# A helical minibinder on the Panacea domain of a SocA-like antitoxin

The starting design is a small helical protein that rests its first two helices against the target, an antitoxin SocA-like Panacea domain-containing protein from Alphaproteobacteria. All structures and binding outcomes here are predictions from modeled interfaces, not measurements.

Target sequence: MDNTTKQKEVEMNATAAPTSAMAVANWFLERSRRESSVPPCDQLKLYKLVFYAHAWFLGNGCGPLFDEDVEAWPHGPVVRDLYIQFKDAGRGPINKLGTRYAVQNGKFQLETPVYSGDLEPFFESVWNSYKAHSGIQLSNASHAQGEPWTLVAEKMDLAGKPTIPNELIEQVYRAKVQRSRQH

Starting design: MNRKRLEFLRKAFENGATDDELADILRRGFSEAQIEAIMEELEDSDPDLYRALRRAIRKIDSEDDNA

Predicted complex (target, then binder):
């Protein structure tokens, strides 16, 4: 492996987020449809999978997975755009991919992004870690003692849907990564 | 201040986003506090965007009143 490849990887990890929250959500929606033996992605499961992907990415020292803020809502951490996009799907499985606004080639338009690239093995690992759980189980897990949501909820009124800082998410999940490496 | 979100609004406006599209972007990606902060900055620094966002905010408020 030459120095150019290592330098490029370090620069990508240190600069900008590699994707958007919507692109990650759509990857999980497509992945979920291929595995009917586990609970499907309803709203709550989808929002938590996107949060956990972001949290583990930060905990592994890769920087933020996406640039959207994670907010502390009553049912756990959520990216606001995902809620607004999918809120009308009701309680059942989400059947349509989400959209986002983009500006490309001087044209403002809606697009349906689905992540494709070098992070797919990471997303697969996140999927496999959580796929057997319902959205309610994942929501409850996000409220556990020491979780980033819980630390914010101890200090702030959730009526304002405060941001959960990436620094806090990274700190909590870096400790989890270190514990798993020590066995 | 969320500079990446403001820059997206600015690019969307410059590339022809309608008042309805700007309203939807605000609803999907901005809290009320973030909107207030953006409007305070834009009133003097980008009056055309400020006026477009004011129209968009009125559309959001009108929709909320009807819900």
């Amino acid at each position: 492996m030459d120095n150019t490849t290592k330098q490029k990887e370090v620069e990508m990890n240190a600069t900008a987020a590699p994707t958007s929250a919507m692109a990650v959500a759509n990857w999980f929606l497509e992945r979920s449809r291929r595995e009917s033996s586990v609970p499907p992605c309803d709203q709550l499961k989808l929002y938590k999978l996107v949060f956990y992907a972001h949290a583990w990415f930060l905990g592994n020292g890769c920087g933020p997975l996406f640039d959207e803020d994670v907010e502390a809502w009553p049912h756990g951490p959520v990216v606001r755009d995902l809620y607004i996009q999918f809120k009308d799907a009701g309680r059942g499985p989400i059947n349509k991919l989400g959209t986002r606004y983009a500006v490309q080639n001087g044209k403002f338009q809606l697009e349906t992004p689905v992540y494709s690239g070098d992070l797919e093995p990471f997303f697969e690992s996140v999927w496999n870690s959580y796929k057997a759980h319902s959205g309610i189980q994942l929501s409850n897990a996000s409220h556990a003692q020491g979780e980033p949501w819980t630390l914010v909820a101890e200090k702030m009124d959730l009526a304002g849907k405060p941001t959960i800082p990436n620094e806090l998410i990274e700190q909590v999940y870096r400790a989890k990564v270190q514990r798993s490496r020590q066995h | 201040m969320n500079r990446k979100r403001l820059e997206f609004l600015r690019k969307a406006f410059e590339n022809g986003a309608t008042d309805d599209e700007l309203a939807d972007i605000l609803r999907r990606g901005f809290s009320e506090a973030q909107i207030e902060a953006i409007m305070e900055e834009l009133e003097d620094s980008d009056p055309d965007l400020y006026r477009a966002l004011r129209r968009a905010i009125r559309k959001i408020d009108s929709e909320d009143d009807n819900a």

The binder's Phe8, Ala12, Ala17, Glu21 and Ile25 gather around target Tyr101 and Phe108, both on strands, and binder Asp24 hydrogen-bonds to that tyrosine. Binder Arg28 reaches a neighboring target helix at Asp81, while binder Lys4 and Arg5 pair with target Asp67 and Asp69 in a loop. Each variant is made from, and compared with, the best design so far.

## The target's strands and neighboring helix

The first variant changes Lys11 to Arg in helix 1 and Lys59 to Phe in helix 4, and is predicted to boost binding. Arg11 only grazes target Val103, as the lysine does, and position 59 makes no lasting contact either way. The contacts do not explain the gain. Both mutations carry forward.

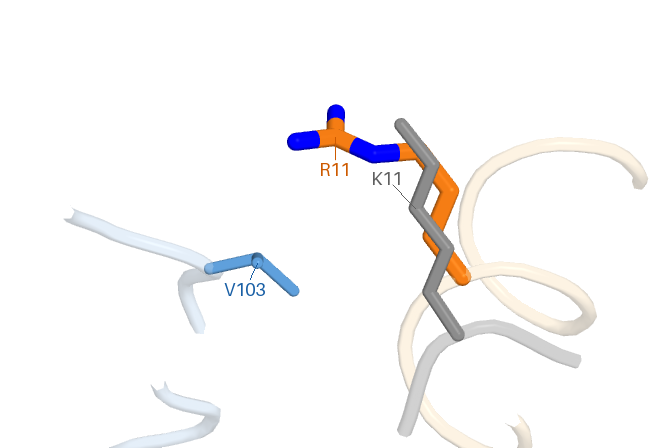
Lys11 to Arg near target Val103, with the old side chain gray, the new one orange and the target's residues blue. Dashes in these pictures mark polar contacts in a single prediction; a bond that most other predictions lack is treated as absent in the text.

Phe8 to Leu in helix 1, Arg28 to Ile in helix 2 and Phe30 to Tyr in the following loop are together predicted to destabilize the complex severely. The variant has no reliable placement on the target. Beforehand, Phe8 lies against target Tyr101 and Ala102, Arg28 forms a salt bridge with target Asp81 and hydrogen bonds with Thr99, and Phe30 just brushes target Arg80. Leucine offers less surface and isoleucine has no polar tip, so either could be responsible. The set is dropped.

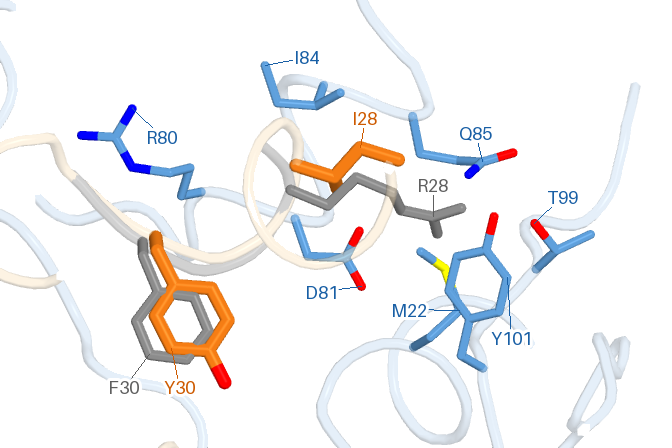
Arg28 to Ile and Phe30 to Tyr, laid onto the earlier pose, near target Arg80, Asp81, Ile84 and Thr99.

Asn15 to Leu, alone in helix 1, is predicted to stabilize the complex. The asparagine rests on target Val103, whereas leucine also reaches Gly106 and Phe108. A nonpolar side chain probably suits this greasy patch better than an amide, which is costly to strip of water. Binder Arg27 also no longer sits close to the like charge of target Lys87. Leu15 is kept.

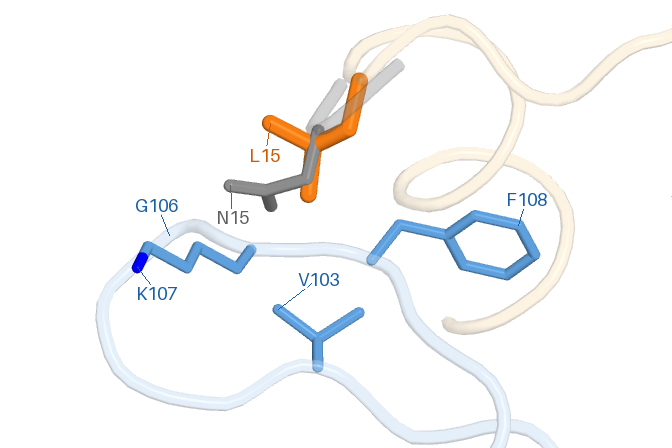
Asn15 to Leu beside target Val103, Gly106 and Phe108.

Pairing Arg5 to Val in helix 1 with Asp24 to Ser in helix 2 is predicted to be very harmful. Position 5 gives up only a glancing contact with target Glu68. Position 24 loses its hydrogen bond to target Tyr101 and most of its packing there. That makes the shorter, uncharged serine the likelier cause, although it is not tested alone. Neither mutation stays.

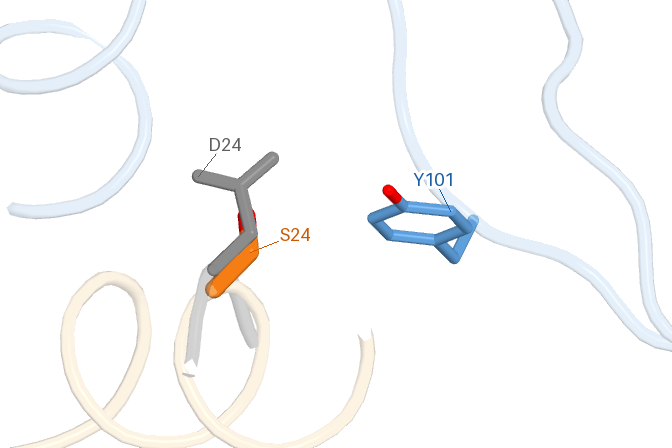
Asp24 to Ser next to target Tyr101.

## The acidic loop and the Asp81 site

The next variant combines Met1 to Ile at the N-terminus, Lys4 to Arg in helix 1 and Leu49 to Phe in helix 4, and is predicted to be harmless but no better. Arg4 preserves the salt bridge with target Asp67, adds a hydrogen bond to the backbone of Thr15 and leans on Ala16. Binder positions 1 and 49 stay clear of the target. Either positive side chain seems to serve, and the best design so far is unchanged.

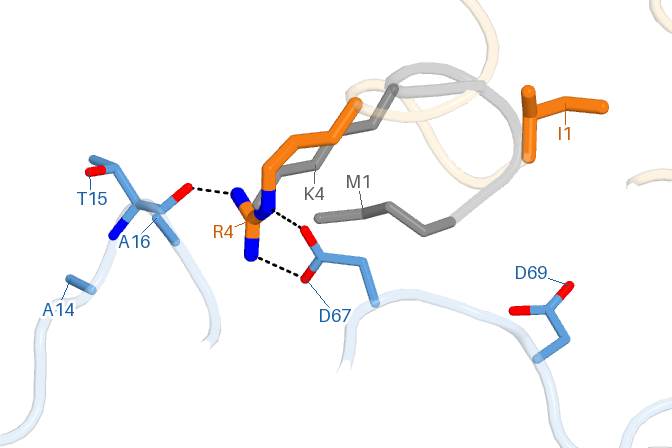
Lys4 to Arg and Met1 to Ile near target Thr15, Ala16 and Asp67.

Lys4 to Arg returns with Ala12 to Pro in helix 1 and Arg28 to Thr, a set predicted to diminish binding sharply. No dependable pose emerges. Since Arg4 is tolerated in the previous variant, suspicion falls on the others. Proline can distort the helix just where Ala12 meets target Phe108, and threonine cannot reproduce the arginine's reach to target Asp81, Gln85 and Thr99. The variant is discarded.

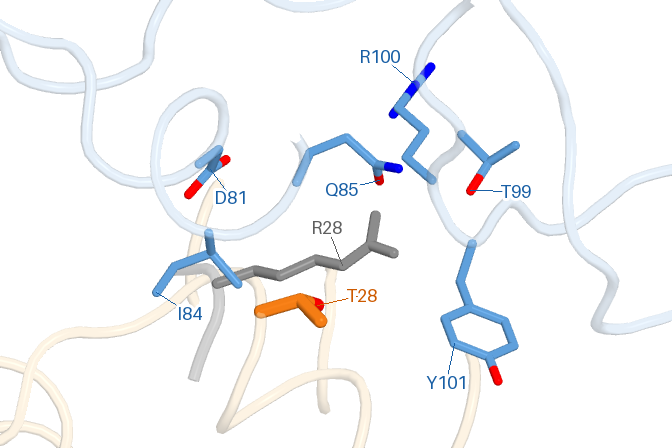
Arg28 to Thr among target Asp81, Ile84, Gln85 and Thr99.

Met1 to Leu, Phe8 to Tyr, Ala17 to Leu in the loop after helix 1, and Arg28 to His are jointly predicted to be very harmful. Again the model cannot place the binder with confidence. Met1 has no steady contact to lose, but tyrosine brings a hydroxyl to the target's strands, and leucine may crowd target Phe108 where Ala17 fits. Histidine, shorter and mostly uncharged, is a poor substitute in the salt bridge with target Asp81. These effects cannot be separated, and none of the mutations is kept.

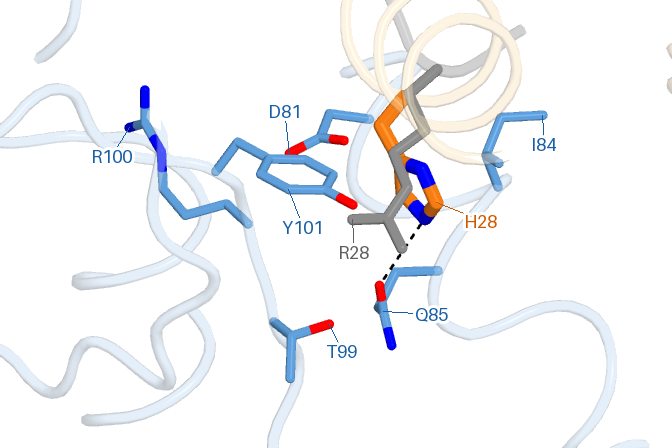
Arg28 to His near target Asp81, Gln85 and Thr99.

Ile25 to Leu with Arg28 to Thr, both in helix 2, is predicted to destabilize the complex. The pose shifts, though Leu25 still lies against target Tyr101 and Phe108. Thr28 retains the backbone hydrogen bond with target Asp81 and the packing on Asp81 and Ile84, but loses the salt bridge and the hydrogen bonds to Gln85 and Thr99. This points to the arginine's charged tip as the missing piece. Ile25 and Arg28 remain.

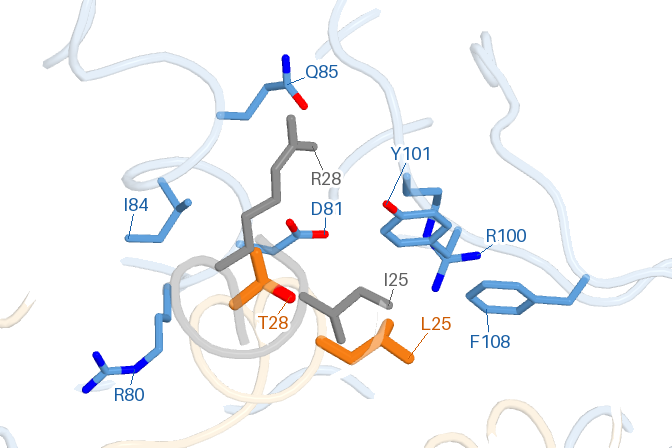
Arg28 to Thr and Ile25 to Leu near target Asp81, Ile84, Tyr101 and Phe108.

Arg5 to Gln, together with Ser62 to Glu in the C-terminal tail, is predicted to be helpful. By now Arg5 only skims target Glu68, and glutamine lightly touches Glu68 and Asp69. Position 62 stays away from the target. The contacts offer no clear reason for the gain, but position 5 appears not to need its charge. Both mutations are adopted.

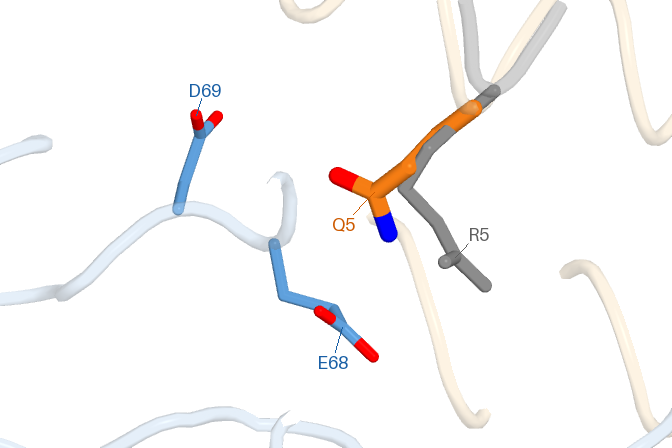
Arg5 to Gln beside target Glu68 and Asp69.

## The binder's tail and outer surface

Gly29 to Ser in helix 2, with Glu63 to Ser and Asp65 to Phe in the tail, is predicted to boost binding. Position 29 still grazes target Arg80 and position 63 remains free, but Phe65 gains a backbone hydrogen bond to target Lys161. Binder Asp64 now rests on target Ile84 and pairs with Lys87, and the backbone of binder Phe30 bonds to target Arg80. Shedding two negative charges may help the tail settle, though no single mutation can be credited. All three carry forward.

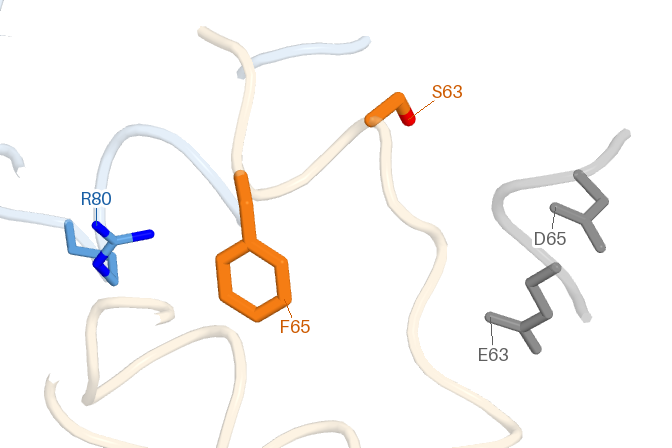
Asp65 to Phe and Glu63 to Ser with target Arg80, the old binder laid onto the new pose.

For Leu53 to Ala in helix 4, the prediction is essentially unchanged binding. Neither side chain makes steady contact with the target, which fits the result. Leu53 stays.

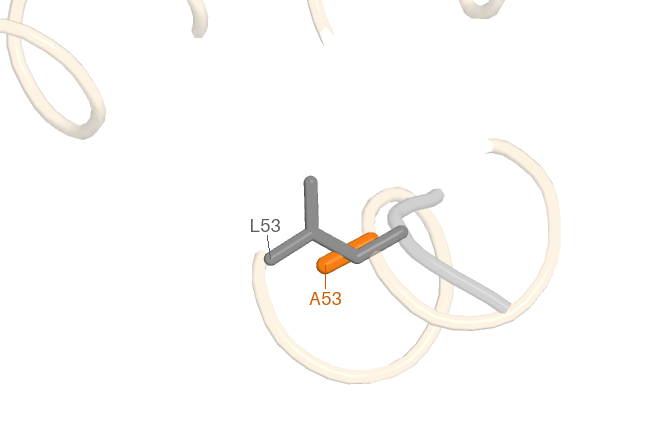
Leu53 to Ala, with no target residue close enough to be drawn.

Ser29 to Glu plus Phe65 to Asp is predicted to destabilize the complex greatly. In place of serine's light touch on target Arg80, Glu29 brings a negative charge near target Asp81. Position 65 loses its bond to target Lys161, and the recently gained contacts of binder Phe30 and Asp64 disappear. Repulsion and a released tail probably both contribute. The pair is dropped.

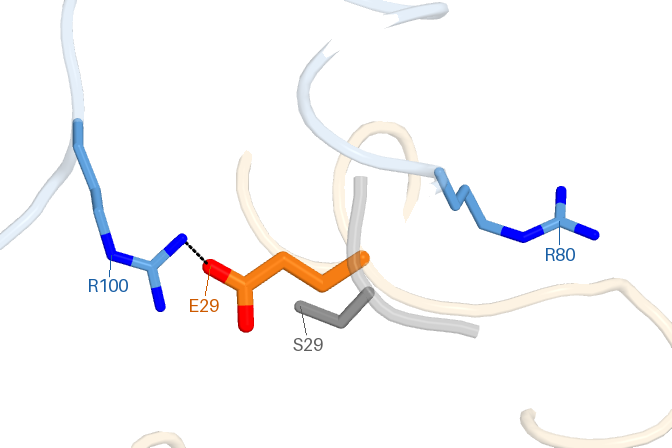
Ser29 to Glu near target Arg80 and Arg100.

Lys4 to Leu with Phe65 to Ser is predicted to diminish binding. Leu4 still touches target Asp67 but cannot form the salt bridge. Ser65 has no steady contact, and binder Phe30, Asp64 and Ala67 lose contacts with target Arg80, Ile84 and Lys161, respectively. Either end of the binder could account for the decline, and neither mutation is kept.

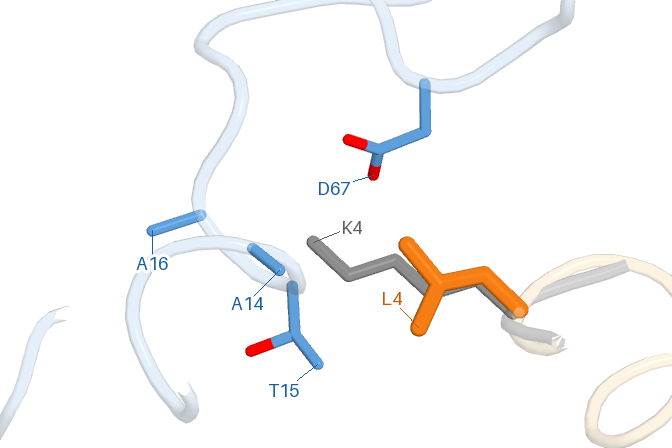
Lys4 to Leu beside target Ala16 and Asp67.

Combining Met1 to Ile, Glu7 to Asn in helix 1, Ala23 to Gly in helix 2 and Glu32 to Lys in helix 3 is predicted to stabilize the complex. None of these positions holds a steady target contact before or after, so the contacts leave the gain unexplained. This becomes the best design so far.

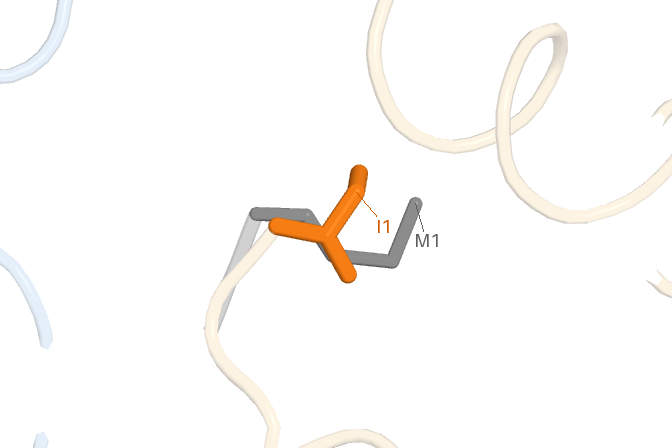
Met1 to Ile, with no target residue near enough to be drawn.

Arg11 to Phe, Asp24 to Ser, Asp64 to Asn and Phe65 to Glu are together predicted to be very harmful. Phe11 goes beyond target Val103 to lie against the target's N-terminal stretch. Glu65 replaces light contacts with salt bridges to target Arg80 and Lys161, and rests on Trp73 and Tyr83. However, Ser24 loses the hydrogen bond to target Tyr101, Asn64 lets go of target Ile84 and Lys87, and binder Leu15 leaves target Gly106. The new contacts apparently cannot make up for those lost, and the set is discarded.

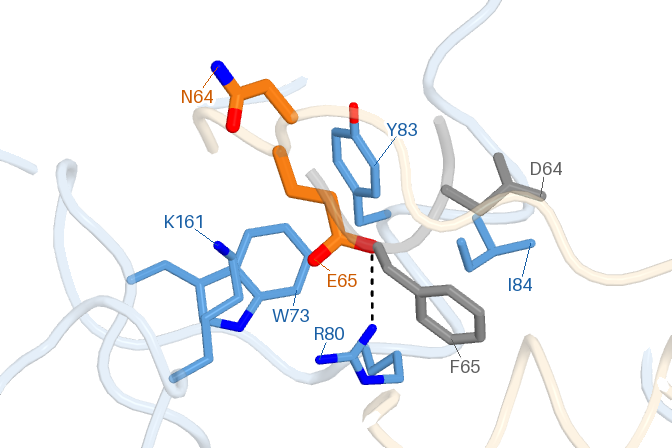
Phe65 to Glu and Asp64 to Asn near target Trp73, Arg80, Tyr83, Ile84 and Lys161, the old binder laid onto the new pose.

## The whole interface

The best design overall is the one that adds Ile1, Asn7, Gly23 and Lys32. Its interface is modeled with confidence, and it is predicted to bind far better than the starting design.

Final design: INRKQLNFLRRAFELGATDDELGDILRRSFSKAQIEAIMEELEDSDPDLYRALRRAIRFIDESDFNA

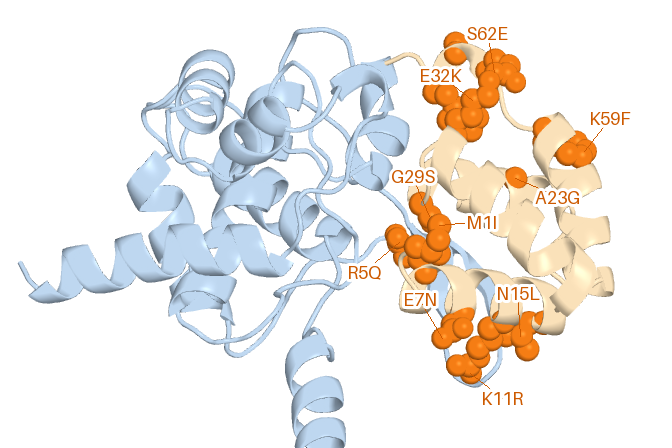
The final complex, target pale blue and binder pale orange, with side chains that differ from the start as orange spheres.

On the target's strands, the predictions favor nonpolar packing around Tyr101, Val103 and Phe108, supplied by binder Phe8, Ile25 and Leu15, with small alanines at 12 and 17. Of these, only Leu15 is tested alone. They also favor a hydrogen-bond acceptor such as Asp24 for target Tyr101, the long, charged Arg28 for target Asp81, and lysine or arginine at position 4 for target Asp67. In the tail, they favor Asp64 opposite target Lys87, alongside Phe65, whose role may be indirect.

The predictions argue against replacing Arg28 or shortening Asp24 to serine. They also caution against proline within helix 1, a negative charge at position 29 beside target Asp81, and polar replacements for Phe65, though each of these is seen only in combination with other mutations.